Interviewer: A tryptophan sits beside a hydrophobic patch on our target, an ASCH domain-containing protein from Pseudomonas.

The target sequence is: MTLEYLAQLLHDHFQPKARDITRFAGTGCSFEDWFNWEQFSAFTAKGFECQPKPAYRTVFEQHELALLGDLIIYGKEGTPWLVETSLVHGYTQDKWRAKIIADREKLQRAEGTGVRKVQLLLMCSDAEQYLQKTWAYWFEAMPFWSTPDAITCFGDGEQGEVCMLFWQVQ

The starting minibinder is: MVEEFVEIVREVLEEEGLDLDDFEEAIERIREEAEEEGGDSLSPKEFRRIVFKQLGYFQIASPFVFFKILEKLLKKLEEFKAAR

How do they meet?

Designer: That tryptophan, Trp135, touches the binder's Ala61, Pro63 and Phe66. The binder's fourth helix covers the patch around Met123 and Ile151, while its third lies along Trp145 to Pro148. The binder has 84 residues, so all three-digit positions belong to the target. None of these binders has been made or tested; structures and outcomes alike are computed.

Interviewer: Would Pro63Met with Phe64Arg help or hurt?

Designer: Hurt badly, the prediction says. In the starting design, both positions open the fourth helix against Met123 and Leu131. The mutant has no reliable placement. Burying a charge there is plausibly costly, but losing the proline could matter too.

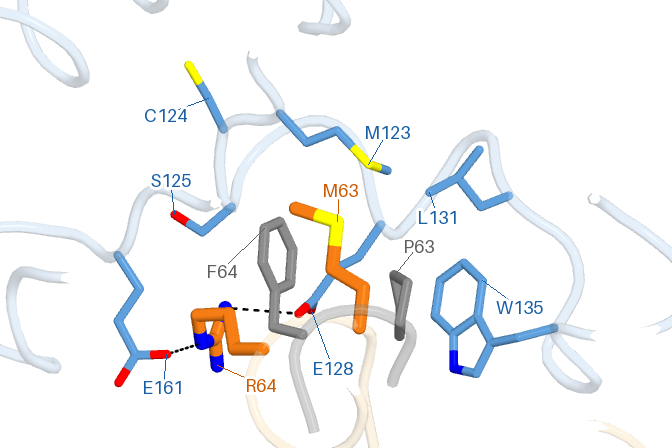
Phe64Arg and Pro63Met, with old side chains gray, new ones orange, and target residues including Met123, Leu131 and Trp135 blue. Here and below, any dashes link polar atoms that lie close in one sampled model; the description keeps to bonds found in a majority of the models.

Interviewer: Arg48Gln with Phe64Ile: gain, loss, or wash?

Designer: A predicted gain, making this the current lead. In the third helix, Gln48 gives up arginine's hydrogen bond to the Pro148 backbone, while Lys45 gains one to the Asp149 backbone. Ile64 stays against Met123, Cys124 and Cys163 with less bulk. It may fit more comfortably, though neither substitution can be credited alone.

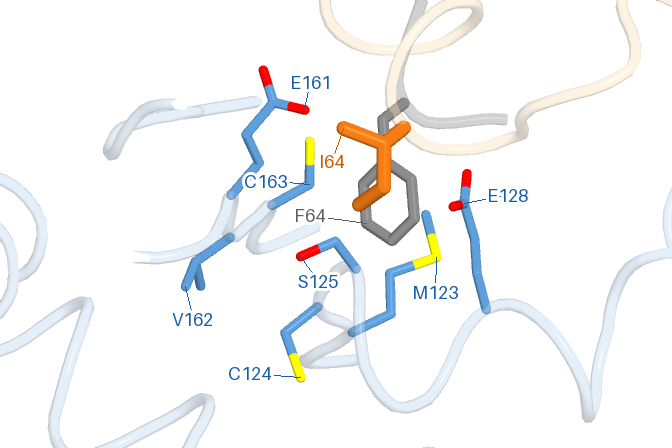
Phe64Ile beside target Met123, Cys124, Glu128 and Cys163.

Interviewer: How does a mutant with Leu55Glu, Gln59Glu and Lys76Arg compare?

Designer: It is predicted to bind more weakly than the current lead. Glu55, in the third helix, reaches Trp135, where leucine had no lasting contact. Loop position 59 and fourth-helix position 76 have no stable partner before or after, so the contacts don't explain the loss.

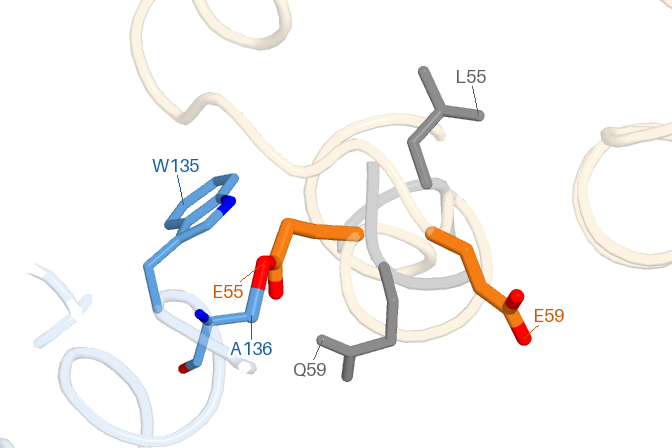
Leu55Glu and Gln59Glu with target Trp135 and Ala136.

Interviewer: Does Gly56Leu bind more tightly or more loosely?

Designer: Neither; modelled binding is about the same, so glycine stays. This third-helix glycine only grazes Ala136 and Phe139. Leucine rests against Trp135 and Phe139, but the added hydrophobic contact brings no clear benefit.

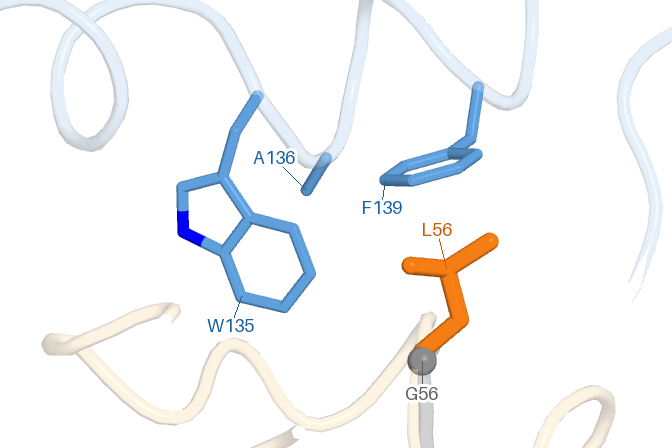
Gly56Leu near target Trp135, Ala136 and Phe139.

Interviewer: Is binding impaired by Lys68Tyr?

Designer: Yes, severely, in the prediction. Both side chains reach Cys153 from the fourth helix, but only lysine forms a salt bridge with Glu161. Since this is a lone substitution, it suggests that the charge pair matters.

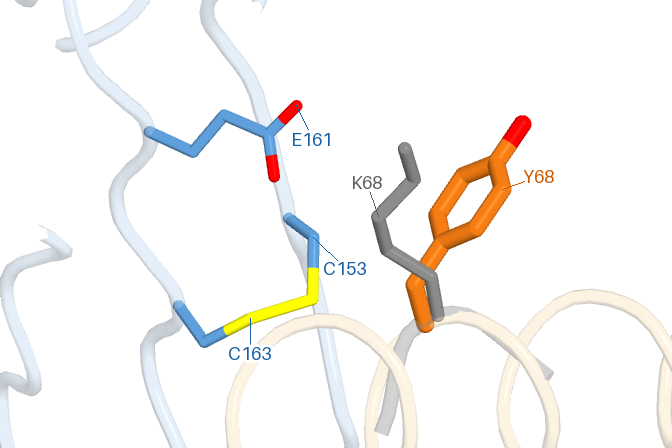
Lys68Tyr with target Cys153, Glu161 and Cys163.

Interviewer: With Phe52Glu, Ile64Tyr and Glu71Lys, does the binder become less sticky?

Designer: Yes, it is expected to be far less sticky, with no dependable bound arrangement. In the current lead, Phe52 covers the loop from Trp145 to Pro148, Ile64 meets Met123, and Glu71 hydrogen-bonds to the Cys153 backbone. Charging the first, enlarging the second or reversing the third's charge could each be responsible.

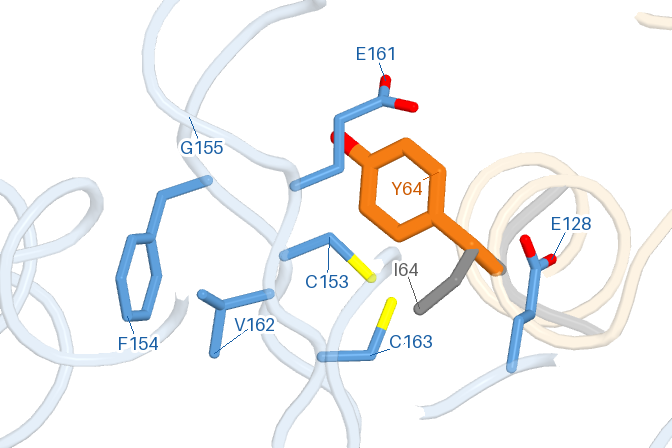
Ile64Tyr, laid onto the earlier design's pose, near target Glu161, Val162 and Cys163.

Interviewer: Would Arg49Ser, Gly56His and Gln59Glu help or hurt?

Designer: They are predicted to help, and all three join the current lead. Ser49, in the third helix, keeps arginine's contact with Thr147 and adds a hydrogen bond. His56 reaches Trp135, Ala136 and Trp145, while Glu59 has no settled partner. The hydroxyl and the ring are both plausible contributors.

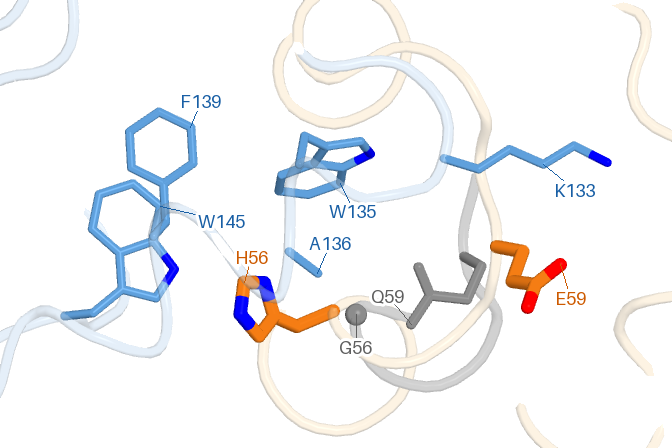
Gly56His and Gln59Glu near target Trp135, Ala136 and Trp145.

Interviewer: Tyr57Arg, Pro63Val and Phe67Asn: gain, loss, or wash?

Designer: A large computed loss, leaving the binder's position uncertain. In the current lead, Tyr57 leans on Glu140, Pro63 on Met123 and Trp135, and Phe67 nestles among Met123, Trp145, Pro148, Ile151 and Leu165. A small, polar asparagine seems poorly suited to that greasy hollow, though its effect isn't isolated.

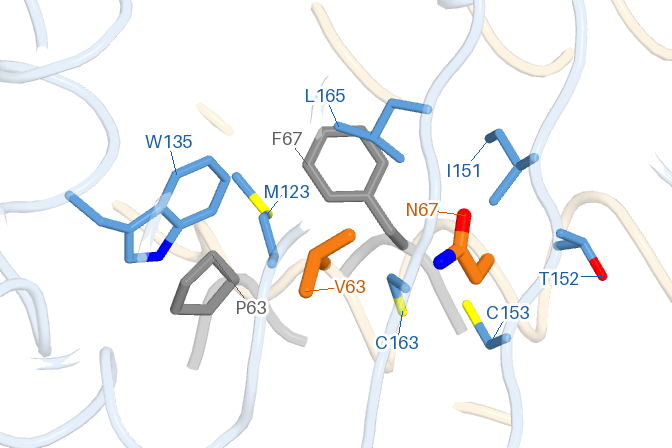
Phe67Asn and Pro63Val, laid onto the earlier design's pose, with target Met123, Trp135, Ile151 and Leu165.

Interviewer: How does Ser62Met compare with the current lead?

Designer: Its predicted binding is weaker. Ser62, just before the fourth helix, hydrogen-bonds to Glu128. Methionine touches that glutamate but has no hydroxyl to offer, which probably outweighs the extra contact Lys68 makes with Glu161.

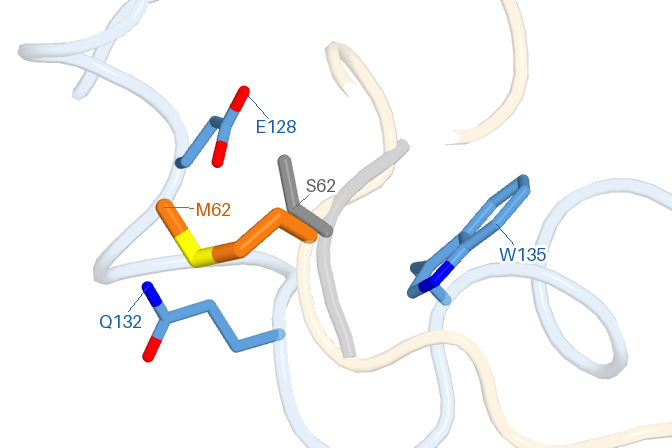
Ser62Met beside target Glu128, Gln132 and Trp135.

Interviewer: Do His56Glu, Tyr57Phe and Glu71Ile make binding tighter or looser?

Designer: Looser, as modelled. Glu56 trades histidine's broader packing for a hydrogen bond to Trp145, and Phe57 only brushes Glu140. Ile71 still lies along Ile151 to Cys153, but its side chain cannot hydrogen-bond to the backbone there. Any of these could contribute.

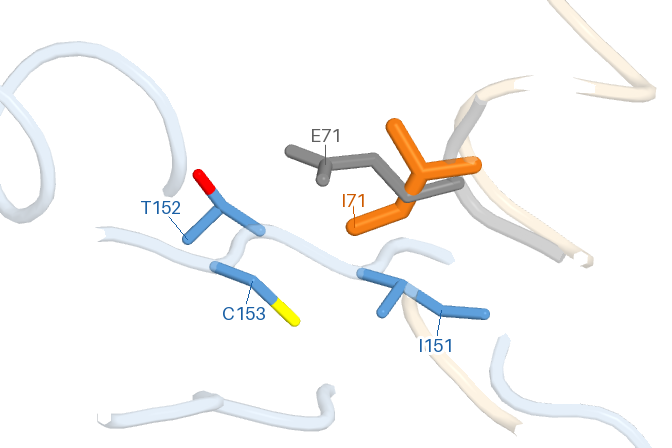
Glu71Ile against target Ile151, Thr152 and Cys153.

Interviewer: Is binding impaired by Phe52Pro with Ala61Leu?

Designer: Yes, it is predicted to be. Of the loop that phenylalanine covers, Pro52 keeps only Thr147, and proline may also distort the helix. Leu61 merely skims Gln132. Hydrogen bonds from Ser49 to Thr147 and from the Ile60 backbone to Trp135 disappear too.

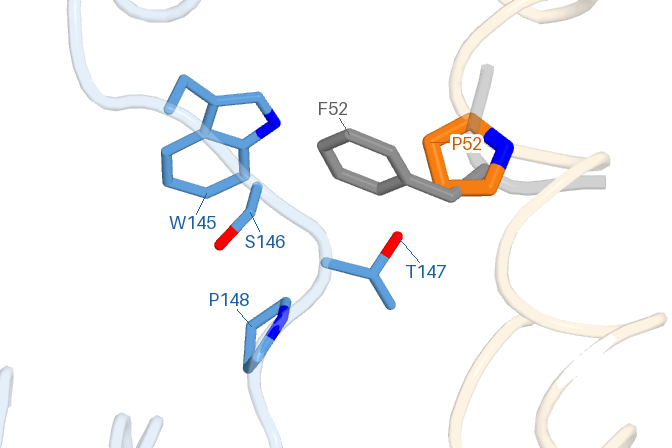
Phe52Pro beside target Trp145, Ser146, Thr147 and Pro148.

Interviewer: With Leu55Glu alone, does the binder become less sticky?

Designer: No, it is predicted to be stickier, and becomes the current lead. Where leucine had no lasting partner, Glu55 hydrogen-bonds to Trp145 and lies against Trp135, Ala136 and Glu140, despite the last one's like charge. His56 gains a hydrogen bond to Glu140, and Glu59 reaches Thr134. The earlier, weaker mutant with Glu55 lacked His56 and Ser49 and carried Lys76Arg, so the benefit may depend on context.

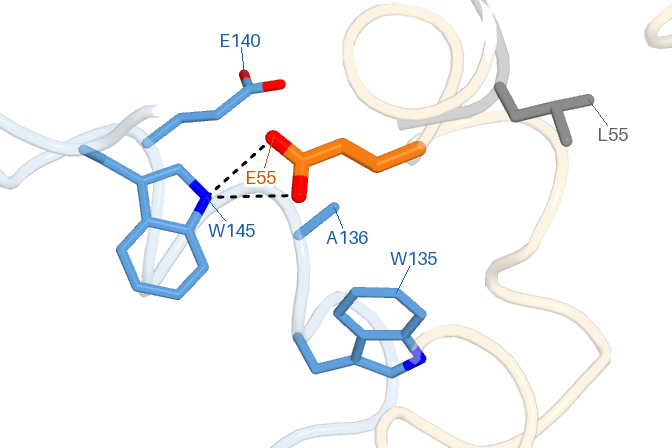
Leu55Glu among target Trp135, Ala136, Glu140 and Trp145.

Interviewer: Would Glu59Phe, Pro63Gly and Ile64Tyr help or hurt?

Designer: Hurt greatly, by prediction. Glu59 now hydrogen-bonds to the backbone of Trp135 and Ala136, which phenylalanine's ring cannot do. Gly63 all but abandons proline's seat on Leu131 and Trp135. Tyr64 finds a hydrogen bond to the Phe154 backbone but leaves Met123 and Cys124. The damage may well be shared.

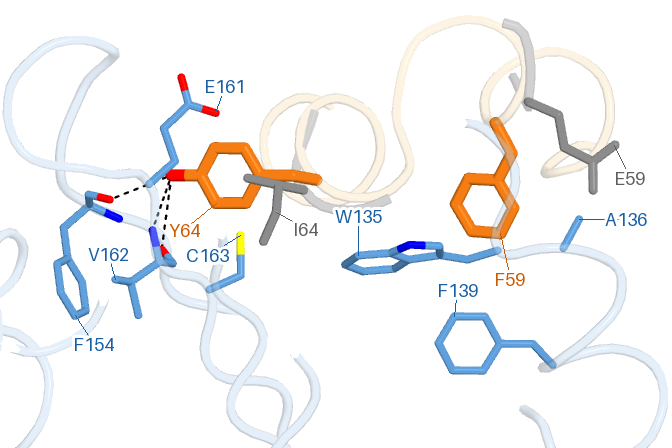
Ile64Tyr and Glu59Phe with target Trp135, Ala136, Phe154 and Cys163.

Interviewer: Ser49Leu with Glu55Phe: gain, loss, or wash?

Designer: A heavy predicted loss. Leu49 forfeits the hydrogen bond to Thr147, and Phe55 touches Trp145 without bonding to it. Glu59 also loses its bond to the Trp135 backbone. Hydrophobic bulk appears a poor replacement for these polar links.

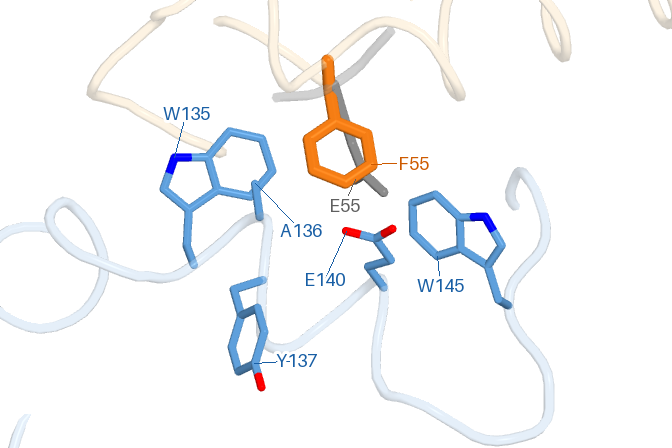
Glu55Phe near target Ala136, Glu140 and Trp145.

Interviewer: How does the mutant with Ala61Val, Ser62Lys and Leu70Phe bind?

Designer: Far more weakly than the current lead, as computed. Val61 preserves the backbone hydrogen bond to Trp135, but Lys62 loses serine's bond to Glu128 despite its complementary charge. Phe70 extends from Ile151 to Thr147, while Phe67 slips off Pro148. The lost bond or crowding along the fourth helix might account for it.

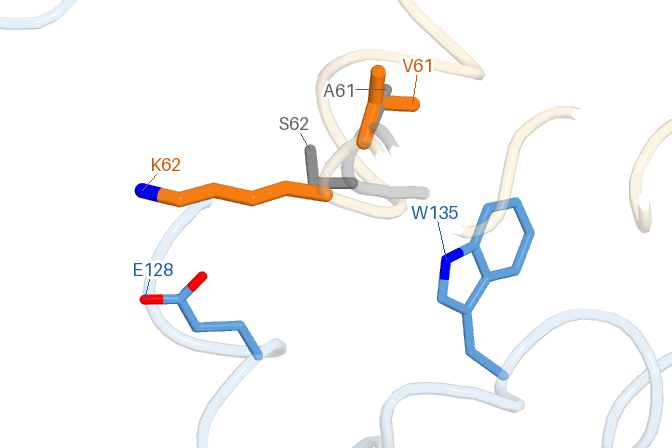
Ser62Lys and Ala61Val beside target Glu128 and Trp135.

Interviewer: Is Glu59Arg tighter or looser?

Designer: Looser, the prediction says. Arginine remains against Trp135 and Ala136 but loses glutamate's hydrogen bonds to their backbone, and Glu55 draws away from Ala136 and Glu140. This stretch of backbone probably favors a hydrogen-bond acceptor, whereas arginine is a donor.

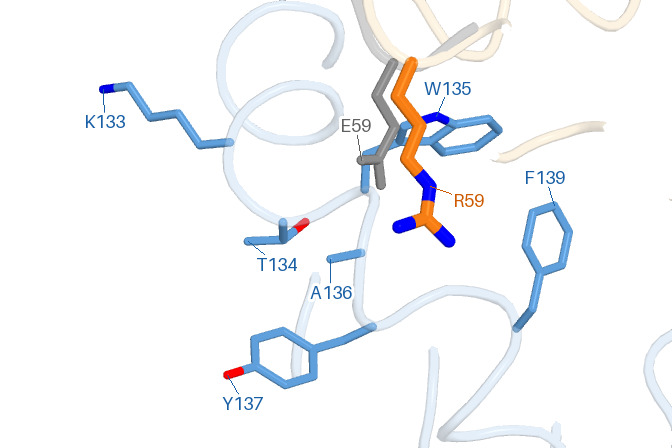
Glu59Arg near target Thr134, Trp135 and Ala136.

Interviewer: Is binding impaired by Gln48Leu, Glu55Asp and Leu70Lys?

Designer: Yes, predicted binding falls sharply, and no trustworthy complex emerges. Gln48 has little contact to lose. The shorter Asp55 might fail to reach Trp145, and Lys70 would put a charge where leucine meets Ile151, but both explanations are conjecture.

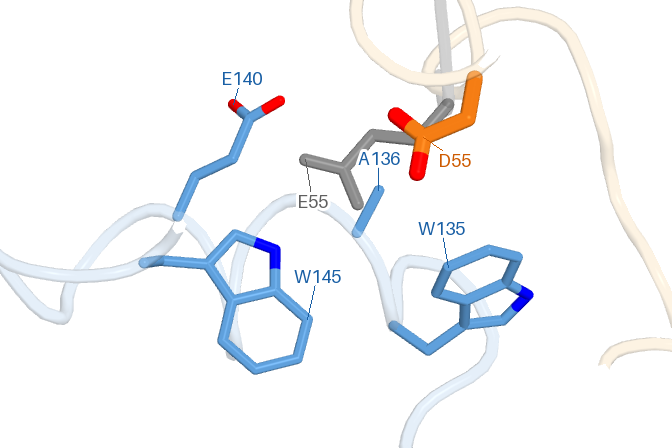
Glu55Asp, laid onto the earlier design's pose, with target Trp135, Glu140 and Trp145.

Interviewer: Which design comes out best overall?

Designer: The one carrying Arg48Gln, Arg49Ser, Leu55Glu, Gly56His, Gln59Glu and Phe64Ile. It is predicted to bind far better than the start, with a confidently modelled interface.

Its sequence is: MVEEFVEIVREVLEEEGLDLDDFEEAIERIREEAEEEGGDSLSPKEFQSIVFKQEHYFEIASPIVFFKILEKLLKKLEEFKAAR

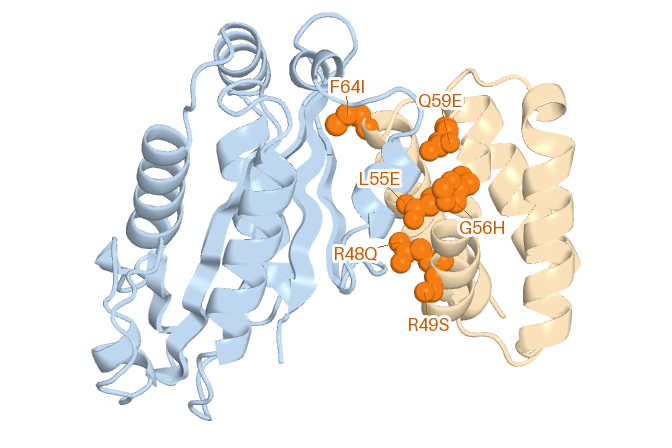
The final complex, with the target pale blue, the binder pale orange, and side chains that differ from the start as orange spheres.

Interviewer: What does this target want from a binder?

Designer: The predictions favor a hydrophobic center. Pro63 and Phe66 sit against Trp135, Ile64 and Phe67 around Met123, Leu70 on Ile151, and Phe52 across the loop from Trp145 to Pro148. Mutants that put charged or polar side chains into this center fare badly, though each carries several substitutions.

Around it, they favor specific polar partners. Single substitutions support a glutamate at 55 reaching Trp145, an acceptor at 59 for the backbone of Trp135 and Ala136, a small hydroxyl at 62 for Glu128, and a positive charge at 68 for Glu161. Support for Ser49 at Thr147, His56 at Glu140 and Glu71 at the Cys153 backbone comes only from combined changes.

The predictions argue against trading these hydrogen bonds or the salt bridge for hydrophobic bulk, and against dismissing a substitution because of one mutant in which other positions also change.